# Side-chain swaps in a nanobody against a MutT/NUDIX protein

The starting design was a 119-residue nanobody that the model could not place with confidence on its target, a MutT/NUDIX family protein from the Parcubacteria group. All structures here were computed, and candidates were judged by their predicted interfaces, with no affinity measured.

Target sequence: METVTRIAGVIIQDEKMLMVLGKYQELWTPGGRIEPGETDEACLKRELKEEMGVELLSCKFFKEYTNPSFYHPERTTIERIYIAKVSGQIKPASEIRDFVWLCKEDFENKKYLMIGSDQEKLIPDLIKAGIW

Starting nanobody: QVKLEESGGGLVQAGRSLRLSCAASEHLSSSQFLGWFRQAPGKERESVAVINVNGGVTSYADSVKGRFTISRDNAKKTLYLQMNSLKPEDTAVYYCAALYFGSSFWSSWGQGTQVTVSS

Predicted structure:
């Protein structure tokens, strides 16, 4: 069984959470696989620049989750979540990656498809913690 | 949980077509996602095609895009995979799977159906 570590950032602006679209149009927190020799913060900075074209200003560790991989269910994904602040205004930019600003109403009404770990674990934890 | 049973696999010549069926014990709309996965010899199981609960959004692995079509028939509680222009590299056991609302993983799986594509 292969284990993959993913670093992801929760970015909240104007009470909306930034989510990126996956291969099957499902929402994910922005982030990616950590590379050998990277720190979590270096990984997050790199991934946010690649996906969004923004600079990471600060991040604070929130929580670690372990889940089966969505695309490869025999793999295990470890996801380390940071609360992140980024520079500038995030543009809707299809040339970088498709994304959604998720509001609470749309989350509660299940307007978008979302991987179950975010829906069942991360977002409830963020709400309980008063972060969203 | 929904019980899922695949059928329609077999031996087929490259360039030909097959249609796989997946019979479900419940209405398909009880699942947030329905999908087809495959496992080739010596490889891990991988996603092939996924359809959402709304039925209007379908997505495919790059290796099958343009050749495979996922569809569903709610009245018959059946998920389909139309596989056209089959290649030897499509040889695998094919599984249908369901991801329920509120689940973090694919929790219902069929037993699988073998597809073998000869050159």
């Amino acid at each position: 069984m292969e284990t993959v570590t993913r670093i992801a950032g929760v970015i909240i602006q104007d009470e909306k959470m930034l989510m990126v679209l996956g291969k099957y149009q499902e929402l994910w927190t922005p982030g990616g696989r950590i590379e050998p020799g990277e720190t979590d913060e270096a990984c997050l900075k790199r991934e946010l620049k690649e996906e969004m074209g923004v600079e990471l200003l600060s991040c604070k560790f929130f929580k670690e989750y372990t889940n089966p991989s969505f695309y490869h269910p025999e793999r295990t994904t470890i996801e380390r979540i940071y609360i992140a602040k980024v520079s500038g205004q995030i543009k809707p930019a299809s040339e970088i990656r498709d994304f959604v600003w998720l509001c609470k109403e749309d989350f509660e009404n299940k307007k978008y498809l979302m991987i179950g770990s975010d829906q069942e674990k991360l977002i409830p934890d963020l709400i309980k913690a008063g972060i969203w | 949980q929904v019980k899922l049973e695949e059928s329609g696999g077999g031996l087929v010549q490259a360039g030909r077509s097959l249609r796989l069926s997946c019979a479900a014990s419940e209405h398909l709309s009880s699942s947030q996602f329905l999908g087809w996965f495959r496992q080739a010899p010596g490889k891990e199981r991988e996603s092939v095609a996924v359809i959402n609960v709304n039925g209007g959004v379908t997505s495919y692995a790059d290796s099958v895009k343009g050749r495979f079509t996922i569809s569903r028939d709610n009245a018959k509680k059946t998920l389909y995979l139309q596989m056209n222009s089959l290649k030897p590299e499509d040889t695998a056991v094919y599984y249908c799977a369901a991801l329920y609302f509120g689940s973090s993983f694919w929790s219902s799986w069929g037993q699988g159906t073998q597809v073998t594509v000869s050159s």

Residues are numbered sequentially along each chain, without an antibody numbering scheme. Every swap was made in the nanobody, and each candidate was built on and compared with the working design, the best one up to that point.

## V57→Y/F105→Y

Placing tyrosines at 57 in CDR2 and 105 in CDR3 gave a predicted loss. Tyrosine offers both a flat packing surface and a hydrogen-bonding hydroxyl, but the nanobody still had no dependable position on the target, so contacts could not explain the result. The starting sequence remained the working design.

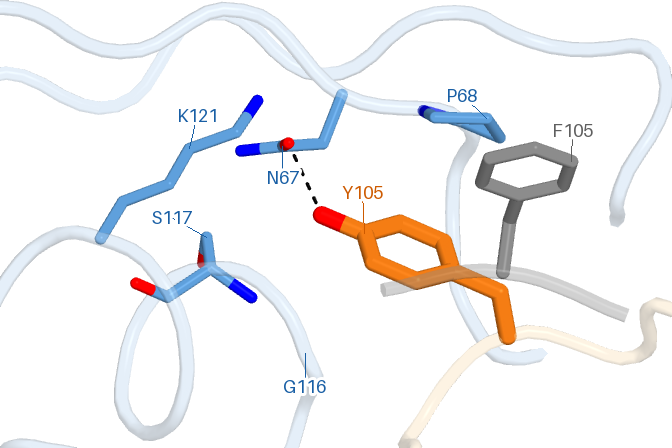
F105→Y near target N67, P68, G116, S117 and K121, with the old side chain in gray, the new one in orange and target residues in blue. Here and below, any dashes link polar atoms that lie close in one sampled model; the text goes by what most predictions agree on, which may be fewer bonds.

## Q32→N/G55→S/L99→V/F105→Y

With these four swaps, spread over all three CDRs, the nanobody was more likely to bind, by the model. A definite pose emerged. In CDR1, the shorter amide of N32 lay against target L113. In CDR2, S55 supplied a hydroxyl that glycine lacked and hydrogen-bonded to target Q25. In CDR3, V99 met target F70, and Y105 rested on target P68, a common pairing of aromatic ring and proline. No single swap could be credited, and all four entered the working design.

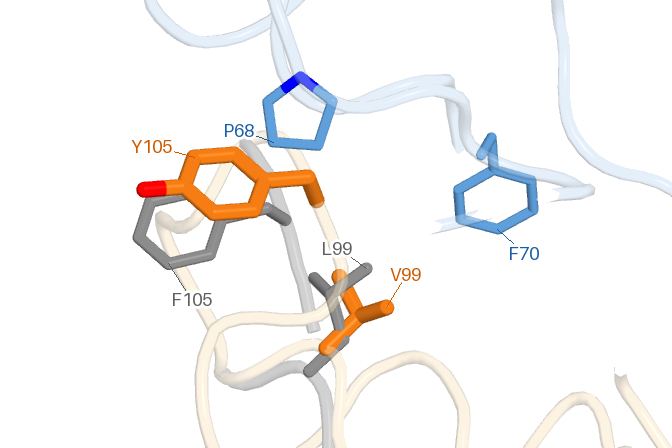
F105→Y and L99→V beside target P68 and F70.

## S103→F

Replacing CDR3 serine 103 with phenylalanine was predicted to stabilize the complex. The large ring only grazed target E120, as the serine had, but neighboring binder S104 gained a hydrogen bond to the backbone of target G116. The benefit may therefore have been indirect, through the shape of the loop. F103 was carried forward.

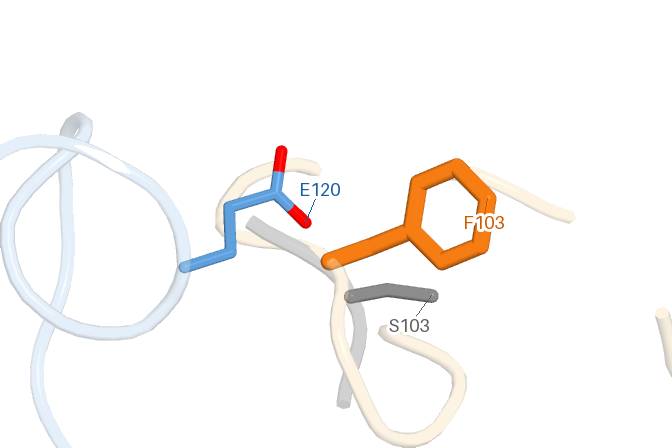
S103→F with target E120.

## V99→L/F101→Y/F103→S/Y105→F

Computed binding fell sharply after these four CDR3 swaps, three of which restored starting residues. Previously, binder F101 had leaned on target K110 and Y105 on target P68, while V99 and F103 had made only glancing contact with target F70 and E120. Now the model could not settle on a pose. Giving up F103 plausibly contributed, since it had helped on its own, but the swaps could not be separated. None was kept.

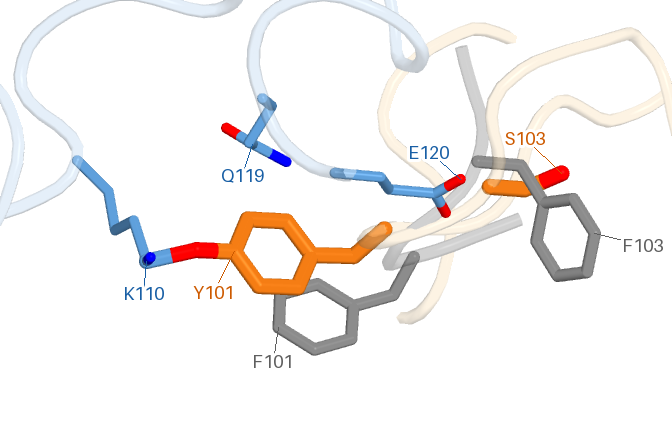
F101→Y and F103→S near target K110, Q119 and E120.

## Y100→S

Trimming CDR3 tyrosine 100 to serine left computed binding essentially unchanged. Neither side chain made lasting contact with the target, which suggested that the ring contributed little to the interface. The hydrogen bond from binder S55 to target Q25 disappeared without an evident net cost. The working design retained Y100.

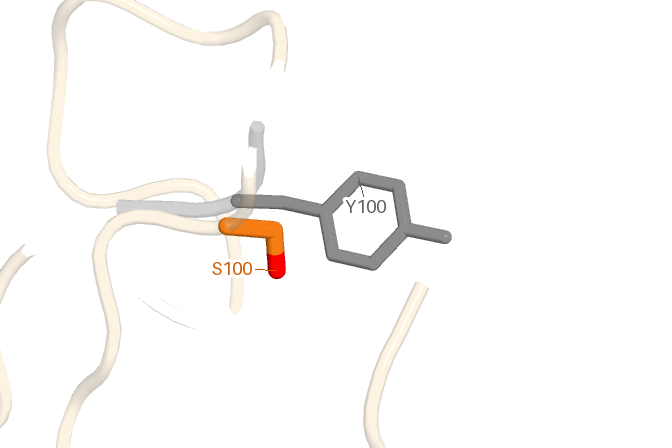
Y100→S, with no target residue close enough to be drawn.

## W106→L

Leucine in place of CDR3 tryptophan 106 produced a large predicted loss. The tryptophan had both pressed against target F70 and hydrogen-bonded to its backbone, and without it no reliable pose remained. Leucine is hydrophobic too, but it lacks the broad ring and its NH donor, so hydrophobicity alone appeared insufficient. W106 stayed.

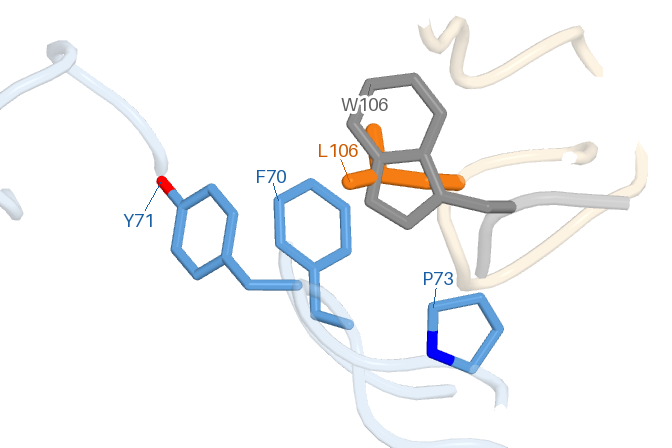
W106→L beside target F70, Y71 and P73.

## N52→S/G102→A

This pair, in CDR2 and CDR3 respectively, was predicted to destabilize the complex. Binder N52 had hydrogen-bonded to the backbone of target Y24, whereas the shorter serine merely brushed target Y24 and L113. Binder A102 skimmed target Q119 and E120, adding little over glycine. Also gone were the contacts of binder N54, S55 and F101 with target L113, Q25 and K110, respectively. Losing the backbone bond may have loosened CDR2, though the alanine could also have disturbed CDR3. Both swaps were dropped.

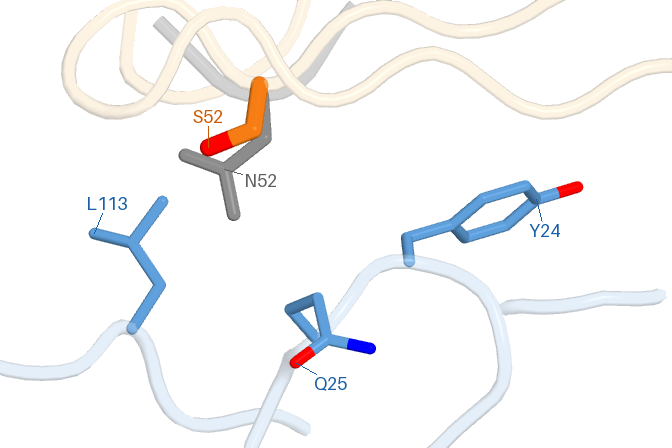
N52→S near target Y24, Q25 and L113.

## Y105→L

With leucine at CDR3 position 105, the nanobody was far less likely to bind, by the model. The tyrosine had lain against target P68, and its replacement left the placement of the whole nanobody uncertain. A branched aliphatic side chain was probably a poor substitute for a flat ring on that proline. The working design kept Y105.

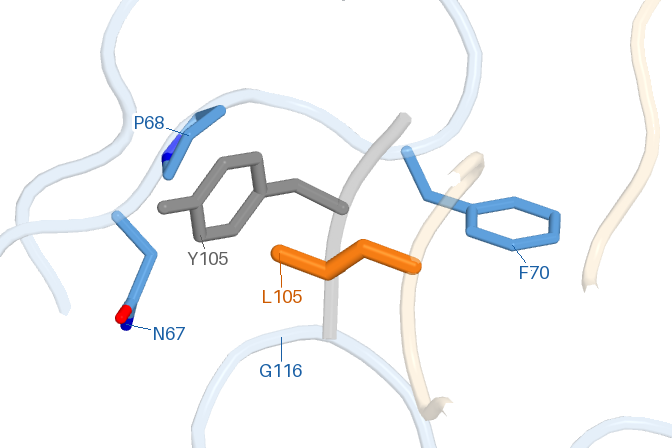
Y105→L near target N67, P68, F70 and G116.

## V57→Y/Y100→S

Computed binding went up when these CDR2 and CDR3 swaps were combined. Binder V57 had contacted target Q25, and the larger tyrosine extended that packing to target Y24. Binder S100 stayed clear of the target, and a salt bridge between framework R45 and target E74 was lost.

Because Y100→S alone had made no real difference, Y57 was the likelier source of the gain. It had earlier been part of a predicted loss, in a design with no settled pose, so its value may have depended on the rest of the interface. Both swaps joined the working design.

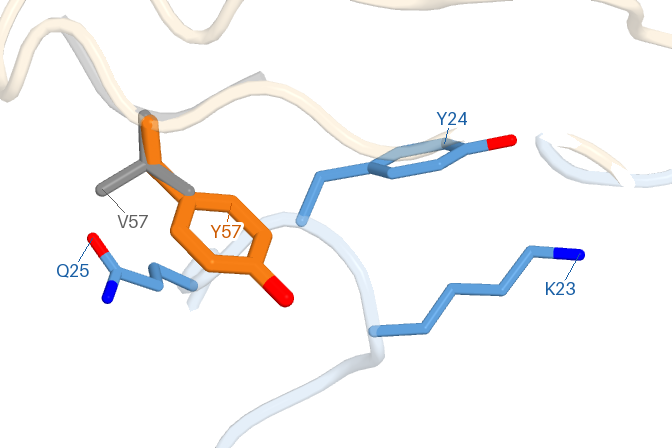
V57→Y beside target K23, Y24 and Q25.

## V50→E/N54→E/S104→L/Y105→E

Three glutamates and a leucine brought a steep predicted loss, and the model no longer placed the nanobody confidently. In CDR2, V50 had sat against target Y24 and N54 against target L113. In CDR3, S104 had nestled against target I115 and G116, bonding to the G116 backbone, and Y105 had covered target P68.

The glutamates put charge against largely nonpolar surfaces, where shedding water is costly, and leucine added bulk while removing a hydroxyl. Any of these changes might have mattered, and none was adopted.

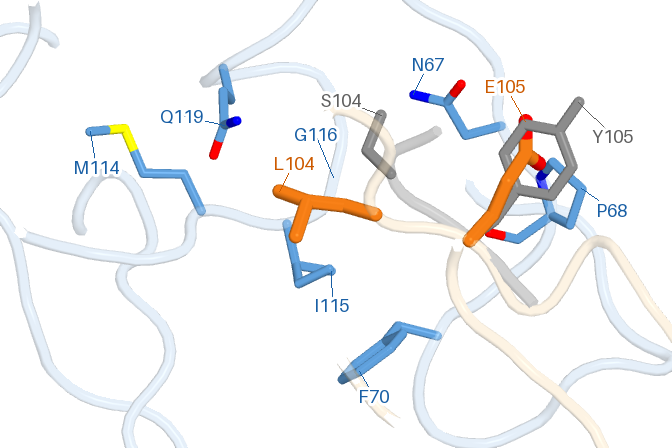
S104→L and Y105→E, laid onto the earlier design's pose, near target N67, P68, F70, M114, I115, G116 and Q119.

## F33→M/Y57→L/G102→N/W106→F

Together, these swaps were predicted to destabilize the complex severely. In CDR1, F33 had been central, touching target Y24, E26, F70, L113 and I115. Binder Y57 had spanned target Y24 and Q25, W106 had gripped target F70, and G102 had been only marginally in contact with target E120. No credible pose survived. Losing two aromatic rings and shrinking a third probably removed too much fitted surface, although individual effects were unresolved. The working design stood.

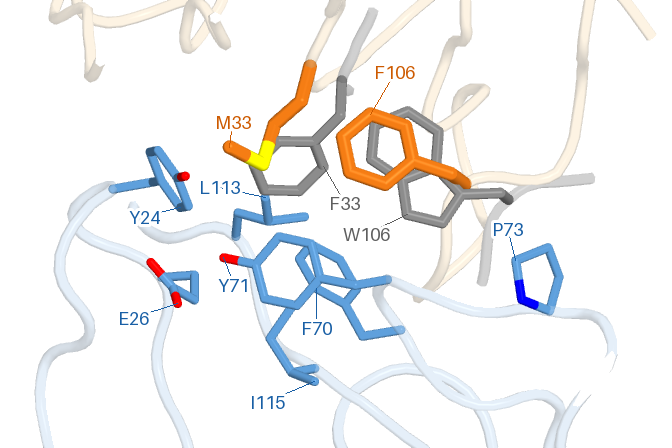
F33→M and W106→F among target Y24, E26, F70, Y71, P73, L113 and I115.

## V50→P/S104→T

Proline at CDR2 position 50 with threonine at CDR3 position 104 lowered computed binding greatly. Binder P50 still touched target Y24. Binder T104 kept the bond to the backbone of target G116, but its packing shifted from target I115 toward E120. In the framework, S47 lost its hydrogen bond to target Y24, while R45 regained its salt bridge with target E74.

These modest changes did not fully explain so large a drop. Proline restricts the backbone and lacks an amide hydrogen, so it may have distorted the base of CDR2. Neither swap was retained.

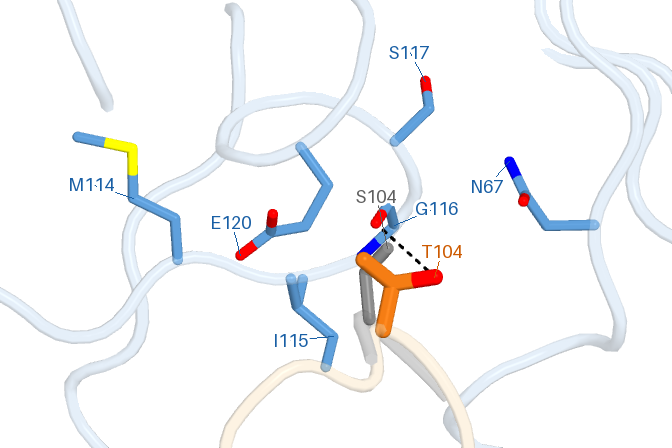
S104→T near target N67, M114, I115, G116, S117 and E120.

## F33→L/V50→I/F103→L/Y105→R

The model rated this four-swap candidate much less likely to bind. Binder L33 still reached target Y24, F70 and L113, but no longer E26 or I115. Binder R105 gave up target P68 and scarcely reached F70. Binder I50 preserved the contact with target Y24, while L103 made only light contacts around target E120, and N54 came away from target L113.

New hydrogen bonds ran from the binder's G102 backbone to target Q119 and from S104 to the backbone of target M114. They apparently could not offset the lost packing, and the candidate was set aside.

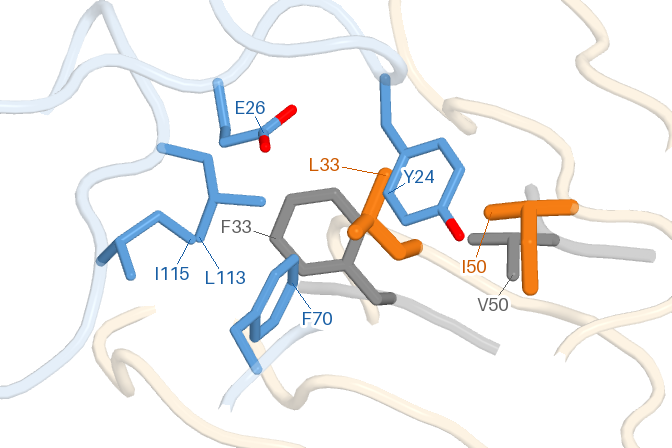
F33→L and V50→I beside target Y24, E26, F70, L113 and I115.

## N54→Y/Y105→F

These swaps, in CDR2 and CDR3, gave a predicted loss. Binder Y54 kept the asparagine's contact with target L113, added packing on target K111 and hydrogen-bonded to the backbone of target K110. Binder F105 remained on target P68. At target E74, the salt bridge from framework R45 returned, while framework E44 lost contact.

The contacts offered no clear explanation, since position 54 made more of them than before. Either its extra bulk or the missing hydroxyl at 105 could have carried a cost. The working design was unchanged.

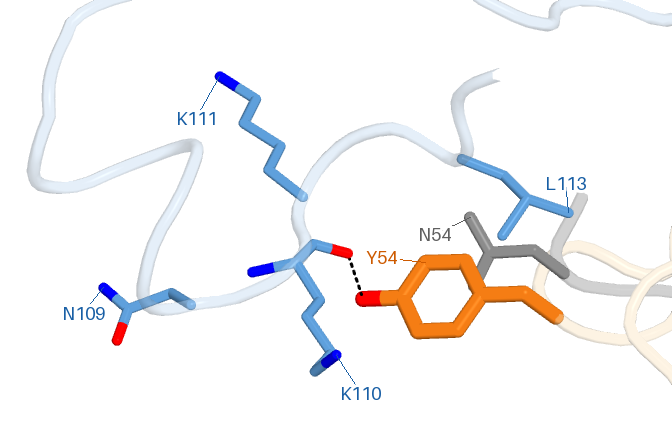
N54→Y near target N109, K110, K111 and L113.

## W106→F

On its own, phenylalanine at CDR3 position 106 sent computed binding far down. It packed against target F70 and Y71, but the hydrogen bond to F70 now ran from backbone to backbone, phenylalanine having no ring NH. Binder Y105 picked up target F70 and P73. Meanwhile, binder F33 lost target I115, framework F37 lost target P73, and framework Q39 lost its hydrogen bond to target E74.

Taken with the leucine result, this suggested that tryptophan's size and donor group helped hold the wider interface in register. W106 was retained.

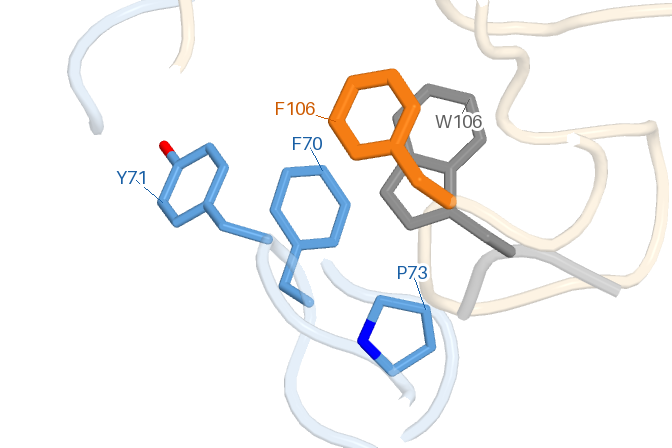
W106→F beside target F70, Y71 and P73.

## V50→D

Aspartate at CDR2 position 50 caused a large predicted loss. Valine had made a nonpolar contact with target Y24, whereas the charged variant had no trustworthy pose. Burying a carboxylate against that ring was probably unfavorable, consistent with the earlier candidate containing E50. The swap was discarded.

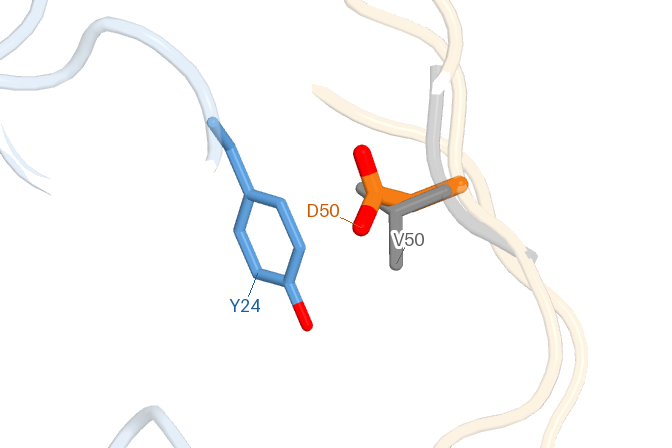
V50→D, laid onto the earlier design's pose, beside target Y24.

## The final design and the target's preferences

The best design overall carried Q32→N/G55→S/V57→Y/L99→V/Y100→S/S103→F/F105→Y. By the model, it was far more likely to bind than the start, although confidence in its interface was only moderate.

Final nanobody: QVKLEESGGGLVQAGRSLRLSCAASEHLSSSNFLGWFRQAPGKERESVAVINVNSGYTSYADSVKGRFTISRDNAKKTLYLQMNSLKPEDTAVYYCAAVSFGFSYWSSWGQGTQVTVSS

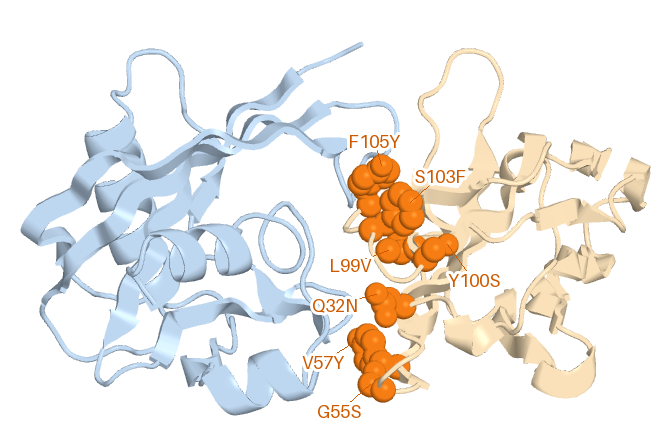
The whole final complex, with the target in pale blue, the binder in pale orange and the side chains that differ from the start as orange spheres.

The predictions favored aromatic side chains on the target's nonpolar loop and strand surfaces. The clearest cases were tryptophan at binder 106 for target F70 and its backbone, and tyrosine at 105 for target P68. Binder F33, bridging target Y24, F70, L113 and I115, and Y57, across target Y24 and Q25, fitted the same pattern, though neither was changed alone. Phenylalanine was favored over serine at 103 despite little direct contact, while position 100 tolerated serine.

Around those rings, the preferred design used compact residues: nonpolar V50 against target Y24, N32 and N54 against target L113, and hydrogen bonds from N52, S55 and S104 to the target's Y24 backbone, Q25 and G116 backbone, respectively. The framework took part as well, with S47 at target Y24, F37 and W109 on target P73, and Q39, E44 and R45 around target E74 and R75.

The predictions argued most directly against negative charge at binder 50, leucine at 105, and leucine or phenylalanine at 106. More broadly, they favored preserving the fitted aromatic packing and backbone hydrogen bonds over trading them for extra contacts elsewhere.